# A minibinder against 4-hydroxybenzoyl-CoA thioesterase

Target, from Gammaproteobacteria: MITVRRKVLFGDCDPAGIVYTPRFSNFALEATHDALSDLFGGPAITTMQQRGFVTPVRAFNLEFLTPVTWDQELEIKVSVSRVGNQSFTLEVKAYLNPDQLAFTATITYVTLSVETKEKISLPEWLRSALSKSAAR

Starting binder, 89 residues: GELFSITVRIGGFTLKIYVDENFVIVEIYDNKNNSILYKSKFKLEELFKDNGYEYYSKDDEFLYEFQLEHMLFDIFERLIEYVKREYLS

Folding the sequences together gives this model.
């Protein structure tokens, strides 16, 4: 589990200064990529490709709770919620402050082999890293 | 396994887009009244074409998966804004 801080930018917002609602999906996905990079000790996408696999999104769930305005900063906590055979699910909780969630999300990624282009079991090092993170 | 899906809960509504065989299903549920407000079924290949994406050969499954992901999020973005405008404004 890691915490990512994301400052809301003018470009994230509509003319009234409210974050354009679909932008929250980008915030969630960015945060999960940051969490995976932290877990891998290097850039997530490059690391996975070099090790022969990629992880496209298979399921995405989002609950919008509180509007967010520009110049606010989100504290985004990412945790592992499930480790499957060929997939894993990360949970995202984005806070405006300790008592107020802006949104929550879950993202399920599947593992595909770069070589065969088919779903594969999670590589053991990935399974181990995710499982250790989930146990905390 | 599981079919690609995107689900969002906003303002008492549930919006869902998912792939079923060669079709994309789009649904809007009113959670308060337990009712379906909208449900439509689109042929996947036609949806790719209509949204400016290439529907391409089996030889490039990675491009297919990434374009599917991007297309469904693009459609989903429009769906969220529709629901906000029609039911939450």
């Amino acid at each position: 589990m890691i915490t990512v801080r994301r400052k809301v930018l003018f470009g994230d917002c509509d003319p009234a200064g409210i974050v354009y609602t679909p932008r929250f999906s980008n915030f969630a996905l960015e945060a999960t990529h940051d969490a995976l990079s932290d877990l891998f000790g290097g850039p997530a996408i490059t690391t996975m490709q070099q090790r022969g696999f990629v992880t496209p999104v298979r399921a995405f769930n989002l609950e919008f709770l509180t509007p967010v305005t520009w110049d606010q900063e989100l504290e985004i906590k990412v945790s592992v919620s499930r480790v499957g055979n060929q997939s894993f699910t990360l949970e995202v909780k984005a806070y405006l402050n300790p008592d107020q969630l802006a949104f929550t999300a879950t993202i399920t990624y599947v593992t595909l082999s770069v070589e065969t282009k088919e779903k594969i079991s999670l590589p053991e090092w990935l399974r181990s890293a995710l499982s250790k993170s989930a146990a905390r | 396994g599981e079919l690609f899906s995107i689900t969002v809960r906003i303002g008492g509504f549930t919006l869902k887009i998912y792939v079923d065989e060669n079709f994309v299903i789009v649904e809007i549920y009113d959670n308060k009244n337990n009712s379906i407000l909208y449900k439509s079924k689109f042929k996947l290949e036609e949806l790719f074409k209509d949204n400016g994406y290439e529907y391409y050969s089996k030889d490039d499954e990675f491009l297919y998966e990434f374009q599917l992901e991007h297309m469904l999020f693009d459609i989903f973005e429009r769906l969220i804004e529709y629901v906000k405008r029609e039911y939450l404004s």

The site centres on an exposed target strand, R58 to F64, which pairs backbone to backbone with the binder's first strand. The binder's second helix runs alongside, from the target's V54, L112 and K117, past V57 and F60, to Y20, T21 and P22. All structures and outcomes here come from computer prediction, and none is measured.

## The first strand and the second helix

If we introduce L to F at position 3, the prediction is steady binding. Either side chain in this binder loop only grazes the target's R58, so the ring seems to add little. The starting design remains the incumbent.

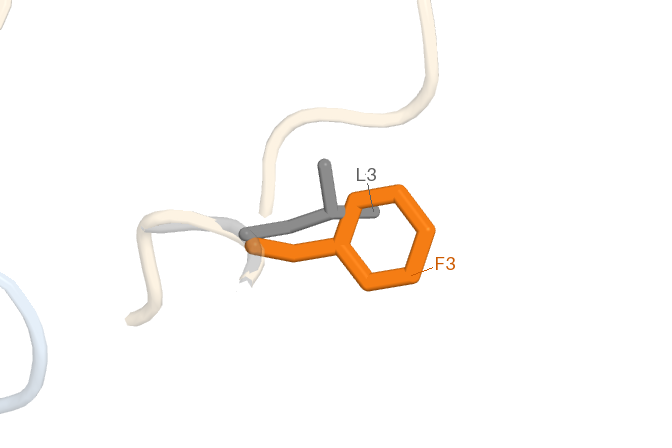
L to F at position 3, with no target residue near enough to draw; close-ups show old side chains in gray, new ones in orange and target residues in blue. Here and below, any dashes link polar atoms that lie close in one sampled model; a bond that most other predictions lack is treated as absent in the text.

Together, L to T at position 3, S to F at 5, E to W at 77 and E to R at 81 compromise predicted affinity. Binder F5 gains contact with the target's A59, and W77 with its S25, but R81 gives up the target's Y20 and only brushes P22. That loss may matter, though no mutation is isolated. None is kept.

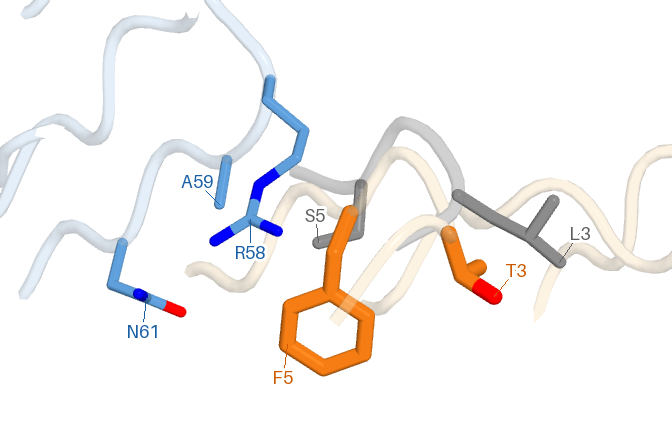
S to F at position 5 and L to T at 3, with target R58, A59 and N61.

Against the incumbent, the variant with S to I at position 5, F to Q at 62, E to Y at 69 and E to S at 77 loses heavily on predicted affinity. It cannot be placed reliably and is dropped. Among the parts it replaces are a hydrophobic contact with the target's V54 and a hydrogen bond to the V57 backbone.

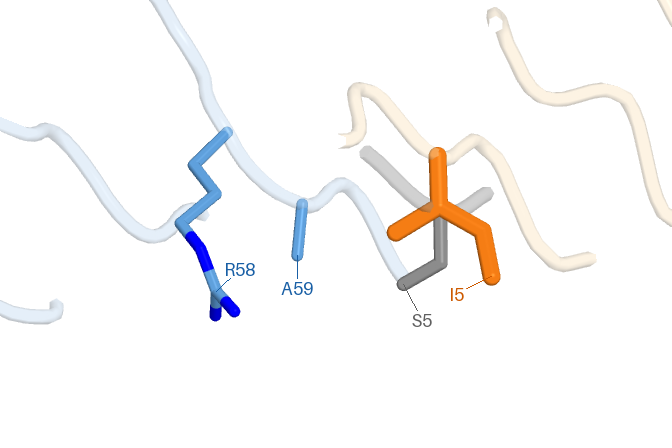
S to I at position 5, with target R58 and A59.

## The helix beside the target's Y20 and P22

If we introduce E to Q at position 81, we expect binding to hold level. Glutamine rests against the target's Y20 and P22 just as glutamate does, suggesting that the charge matters little. The incumbent stays.

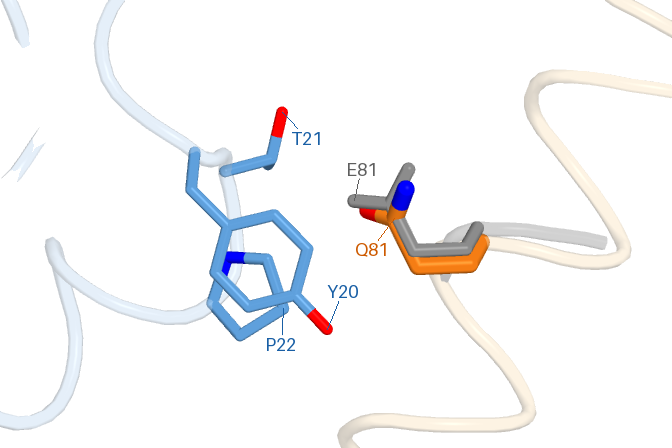
E to Q at position 81, with target Y20, T21 and P22.

The E to N mutation at position 81 boosts predicted affinity. Asparagine hydrogen-bonds to the target's Y20, though it leaves P22, and binder F76 now meets the target's P22, S25 and L62. Since glutamine brings no gain, the shorter reach probably positions the amide better. This variant becomes the incumbent.

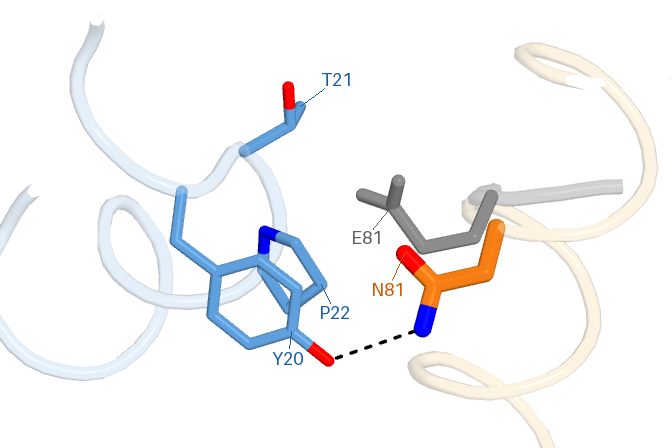
E to N at position 81, with target Y20, T21 and P22.

## The strand pairing and the start of the helix

Against the incumbent, the variant with T to V at position 7, I to L at 10, E to P at 65 and F to L at 66 loses on computed affinity and is discarded. Binder V7 keeps the strand pairing but lacks threonine's hydrogen bond to the target's N61. Binder P65 forfeits the salt bridge to the target's R58, and proline can also distort a helix, making it a plausible but unproven cause.

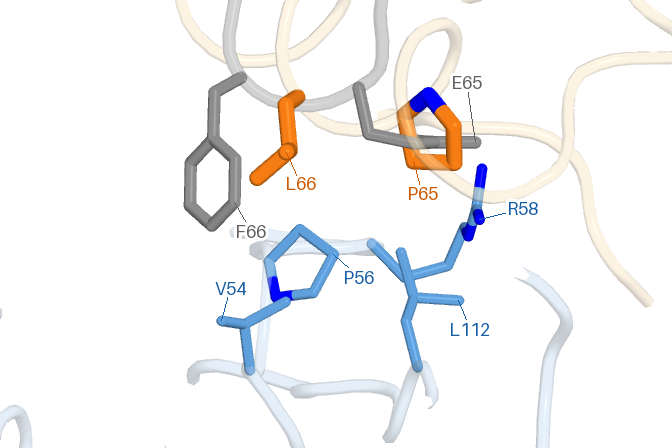
E to P at position 65 and F to L at 66, with target V54, P56, R58 and L112.

If we introduce F to H at position 62, the model shows looser binding. Phenylalanine lies against the target's V54 and K117, whereas histidine only skims them, and binder F76 loses its contacts with the target's P22, S25 and L62. A polar ring seems ill suited to this largely nonpolar patch, and we keep phenylalanine.

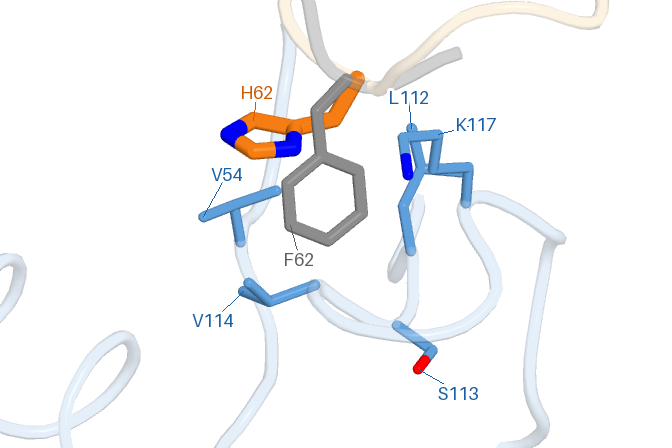
F to H at position 62, with target V54, L112, V114 and K117.

The R to A mutation at position 9 severely compromises predicted affinity. Alanine retains the backbone bonds to the target's L62 and F64 and still touches E63. Binder F76 again loses those same contacts, but that hardly explains so large a drop. Arginine stays, its charge perhaps complementing the target's E63.

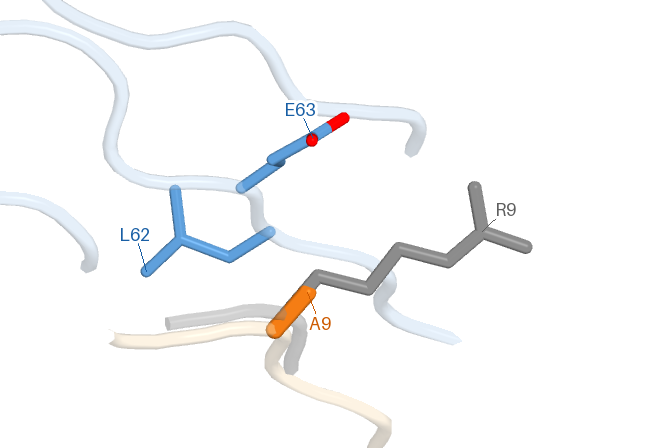
R to A at position 9, with target L62 and E63.

Against the incumbent, the variant with F to V at position 62 wins on predicted affinity and takes its place. Valine keeps the target's V54 and K117 and adds L112, which binder E65 releases. Read alongside histidine, this suggests that the patch prefers a compact hydrophobic side chain.

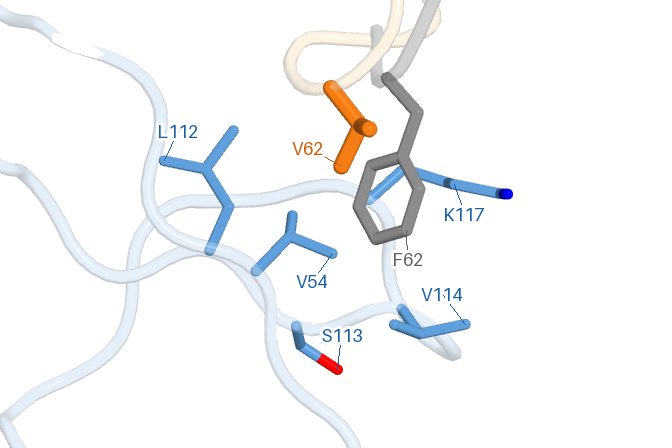
F to V at position 62, with target V54, L112, V114 and K117.

If we introduce F to L at position 4, R to Q at 9, E to Y at 61 and E to D at 69, the prediction is much looser binding. No dependable complex emerges, and we drop the set. Removing binder R9 is already costly with alanine, but the change at 61 could also disturb hydrogen bonds to the backbone of the target's K117 and K119.

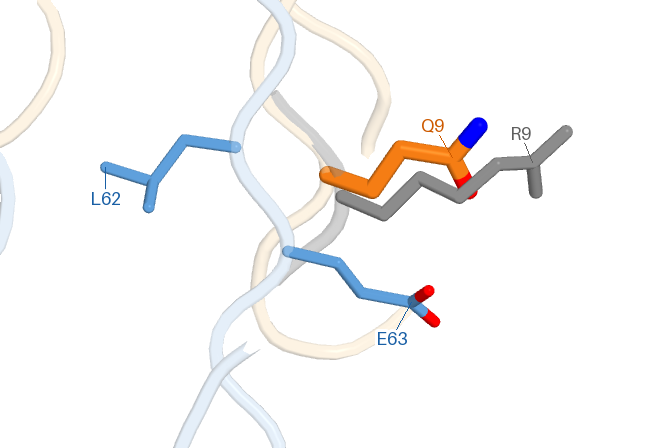
R to Q at position 9, with target L62 and E63.

## The outer strands, the loops and the central sheet

The F to Y mutation at position 13 spares predicted affinity. Neither residue, on the binder's second strand, makes lasting contact with the target, so the hydroxyl has no evident partner there. The incumbent is unchanged.

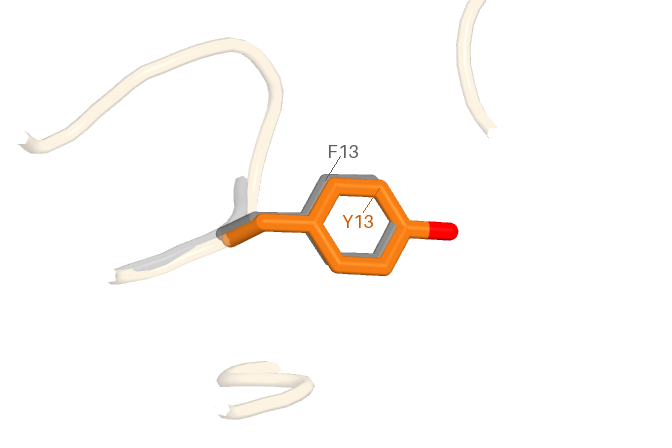
F to Y at position 13, with no target residue near enough to draw.

Against the incumbent, the variant with E to I at position 2, L to F at 3, E to D at 61 and E to D at 77 loses badly on modelled affinity. Binder F3 takes over from E2 in bonding to the target's R58. However, D61 loses the hydrogen bonds to the target's K117 and K119, and D77 loses the one to Y20. The aspartates may be too short, although neither is tested alone. Nothing carries forward.

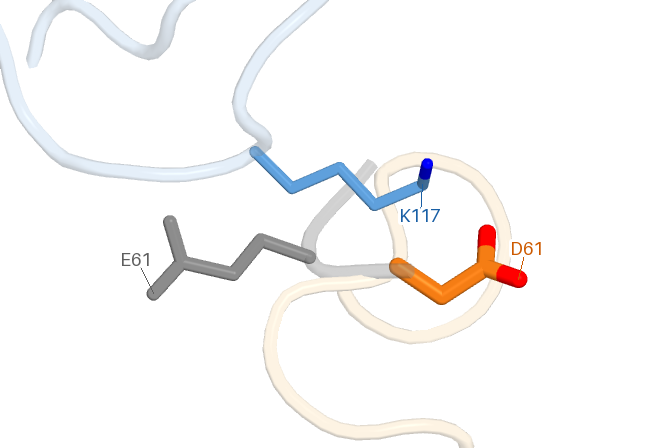
E to D at position 61, with target K117 and the old binder laid onto the new pose.

If we introduce I to L at position 6, T to V at 7, V to F at 8 and F to Y at 42, we expect tighter binding. Binder L6 stays on the target's F60, V7 trades its hydrogen bond to N61 for nonpolar contact, and Y42 remains off the interface. Binder F8 extends beyond the target's F64 to T21 and L62, plausibly filling hydrophobic space, though the credit belongs to the set. Elsewhere, binder R9 bonds to the target's N61 and F73 reaches its L29, while F76 leaves its P22 and S25. All four mutations enter the incumbent.

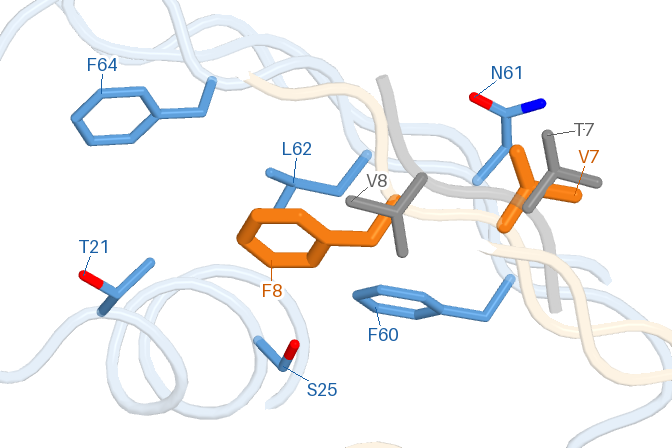
T to V at position 7 and V to F at 8, with target T21, F60, N61, L62 and F64.

## The helix face and its flanking loops

Combined, E to K at position 2, E to H at 69, F to R at 73 and N to Y at 81 sharply compromise predicted affinity. The pose is too uncertain to read, and the variant is discarded. Charge may be responsible: lysine replaces a salt-bridge partner of the target's R82, and arginine replaces a ring lying among its hydrophobic L29, V57 and F60.

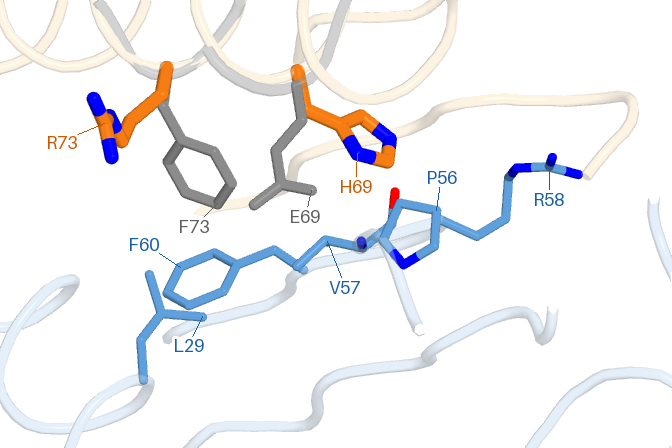
F to R at position 73 and E to H at 69, with target L29, V57, R58 and F60, the variant laid onto the earlier design's pose.

Against the incumbent, the variant with S to V at position 5, D to Y at 59, E to L at 69 and N to Y at 81 loses by a wide margin on predicted affinity. Binder V5 preserves the strand pairing, and Y59 makes no steady contact. Binder L69 and Y81 still touch the target but lose their hydrogen bonds to its V57 backbone and Y20, respectively, suggesting that contact alone cannot replace those bonds. The incumbent holds.

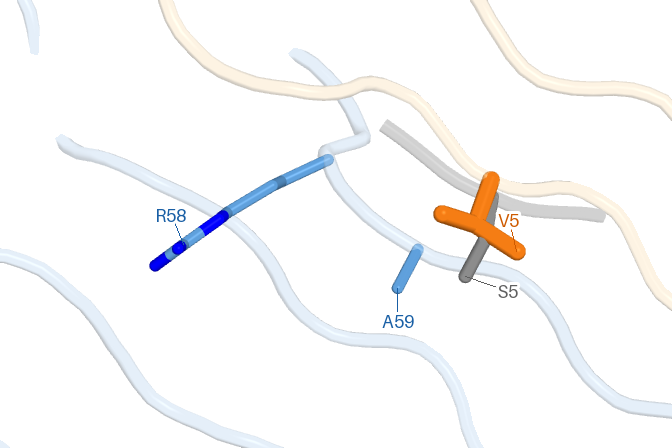
S to V at position 5, with target R58 and A59.

If we introduce I to L at position 80, computed binding is looser. Both isomers touch the target's T21 and P22, yet binder F73 loses the target's L29 and V57, and R9 loses its bond to N61. The different branching may shift how the helix sits. Isoleucine stays.

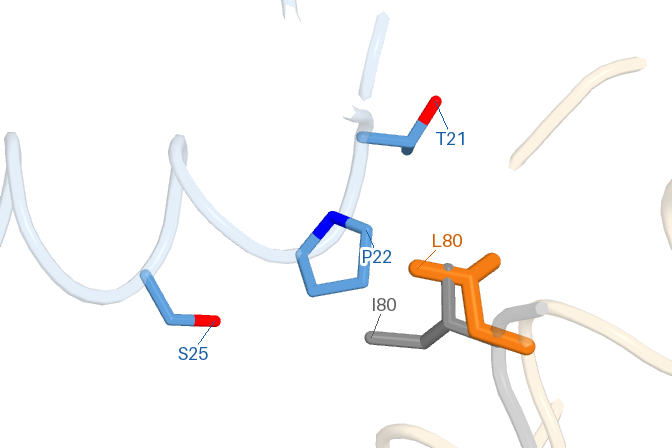
I to L at position 80, with target T21, P22 and S25.

Together, E to D at position 2, D to Y at 59, E to I at 61 and F to Y at 73 greatly compromise predicted affinity. Binder D2 loses the salt bridge to the target's R82, and the other new residues make no lasting target contact. Binder R9 also loses its links to the target's N61 and E63. The disruption is too widespread to assign to one mutation, and none is kept.

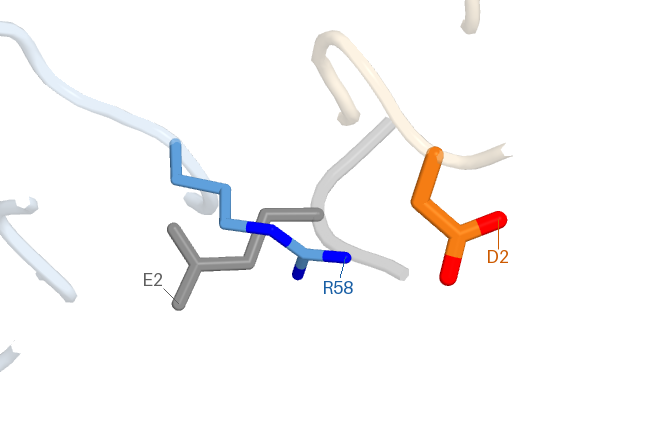
E to D at position 2, with target R58 and the old binder laid onto the new pose.

## The whole interface

The best design carries L6, V7, F8, Y42, V62 and N81. It is predicted to bind far better than the start, with a confidently modelled interface.

Final binder: GELFSLVFRIGGFTLKIYVDENFVIVEIYDNKNNSILYKSKYKLEELFKDNGYEYYSKDDEVLYEFQLEHMLFDIFERLINYVKREYLS

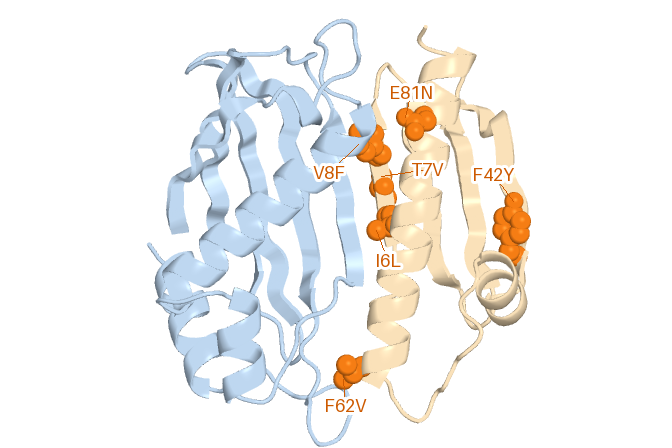
The final complex, with the target in pale blue, the binder in pale orange and side chains that differ from the start as orange spheres.

The predictions favor a binder strand that pairs with the target's R58 to F64 through positions 5, 7 and 9, with arginine at 9 beside the target's N61 and E63. Hydrophobic residues at binder positions 6, 8 and 10 cover the target's F60, L62 and F64, although the benefit of F8 is seen only in combination.

Along the helix, they favor a small hydrophobic residue at 62 against the target's V54 and L112, isoleucine at 80 against its T21 and P22, and a short amide at 81 for its Y20. The best design also keeps phenylalanine at 73 over the target's L29, V57 and F60. Its glutamates at 2, 61, 65, 69 and 77 make polar links to the target's R82, K119 backbone, R58, V57 backbone and Y20, respectively.

The clearest things to avoid are alanine at 9, histidine at 62 and leucine at 80, each of which lowers predicted affinity on its own. Replacing those glutamates, or making 73 more polar, also looks risky, but that evidence comes only from variants with several mutations.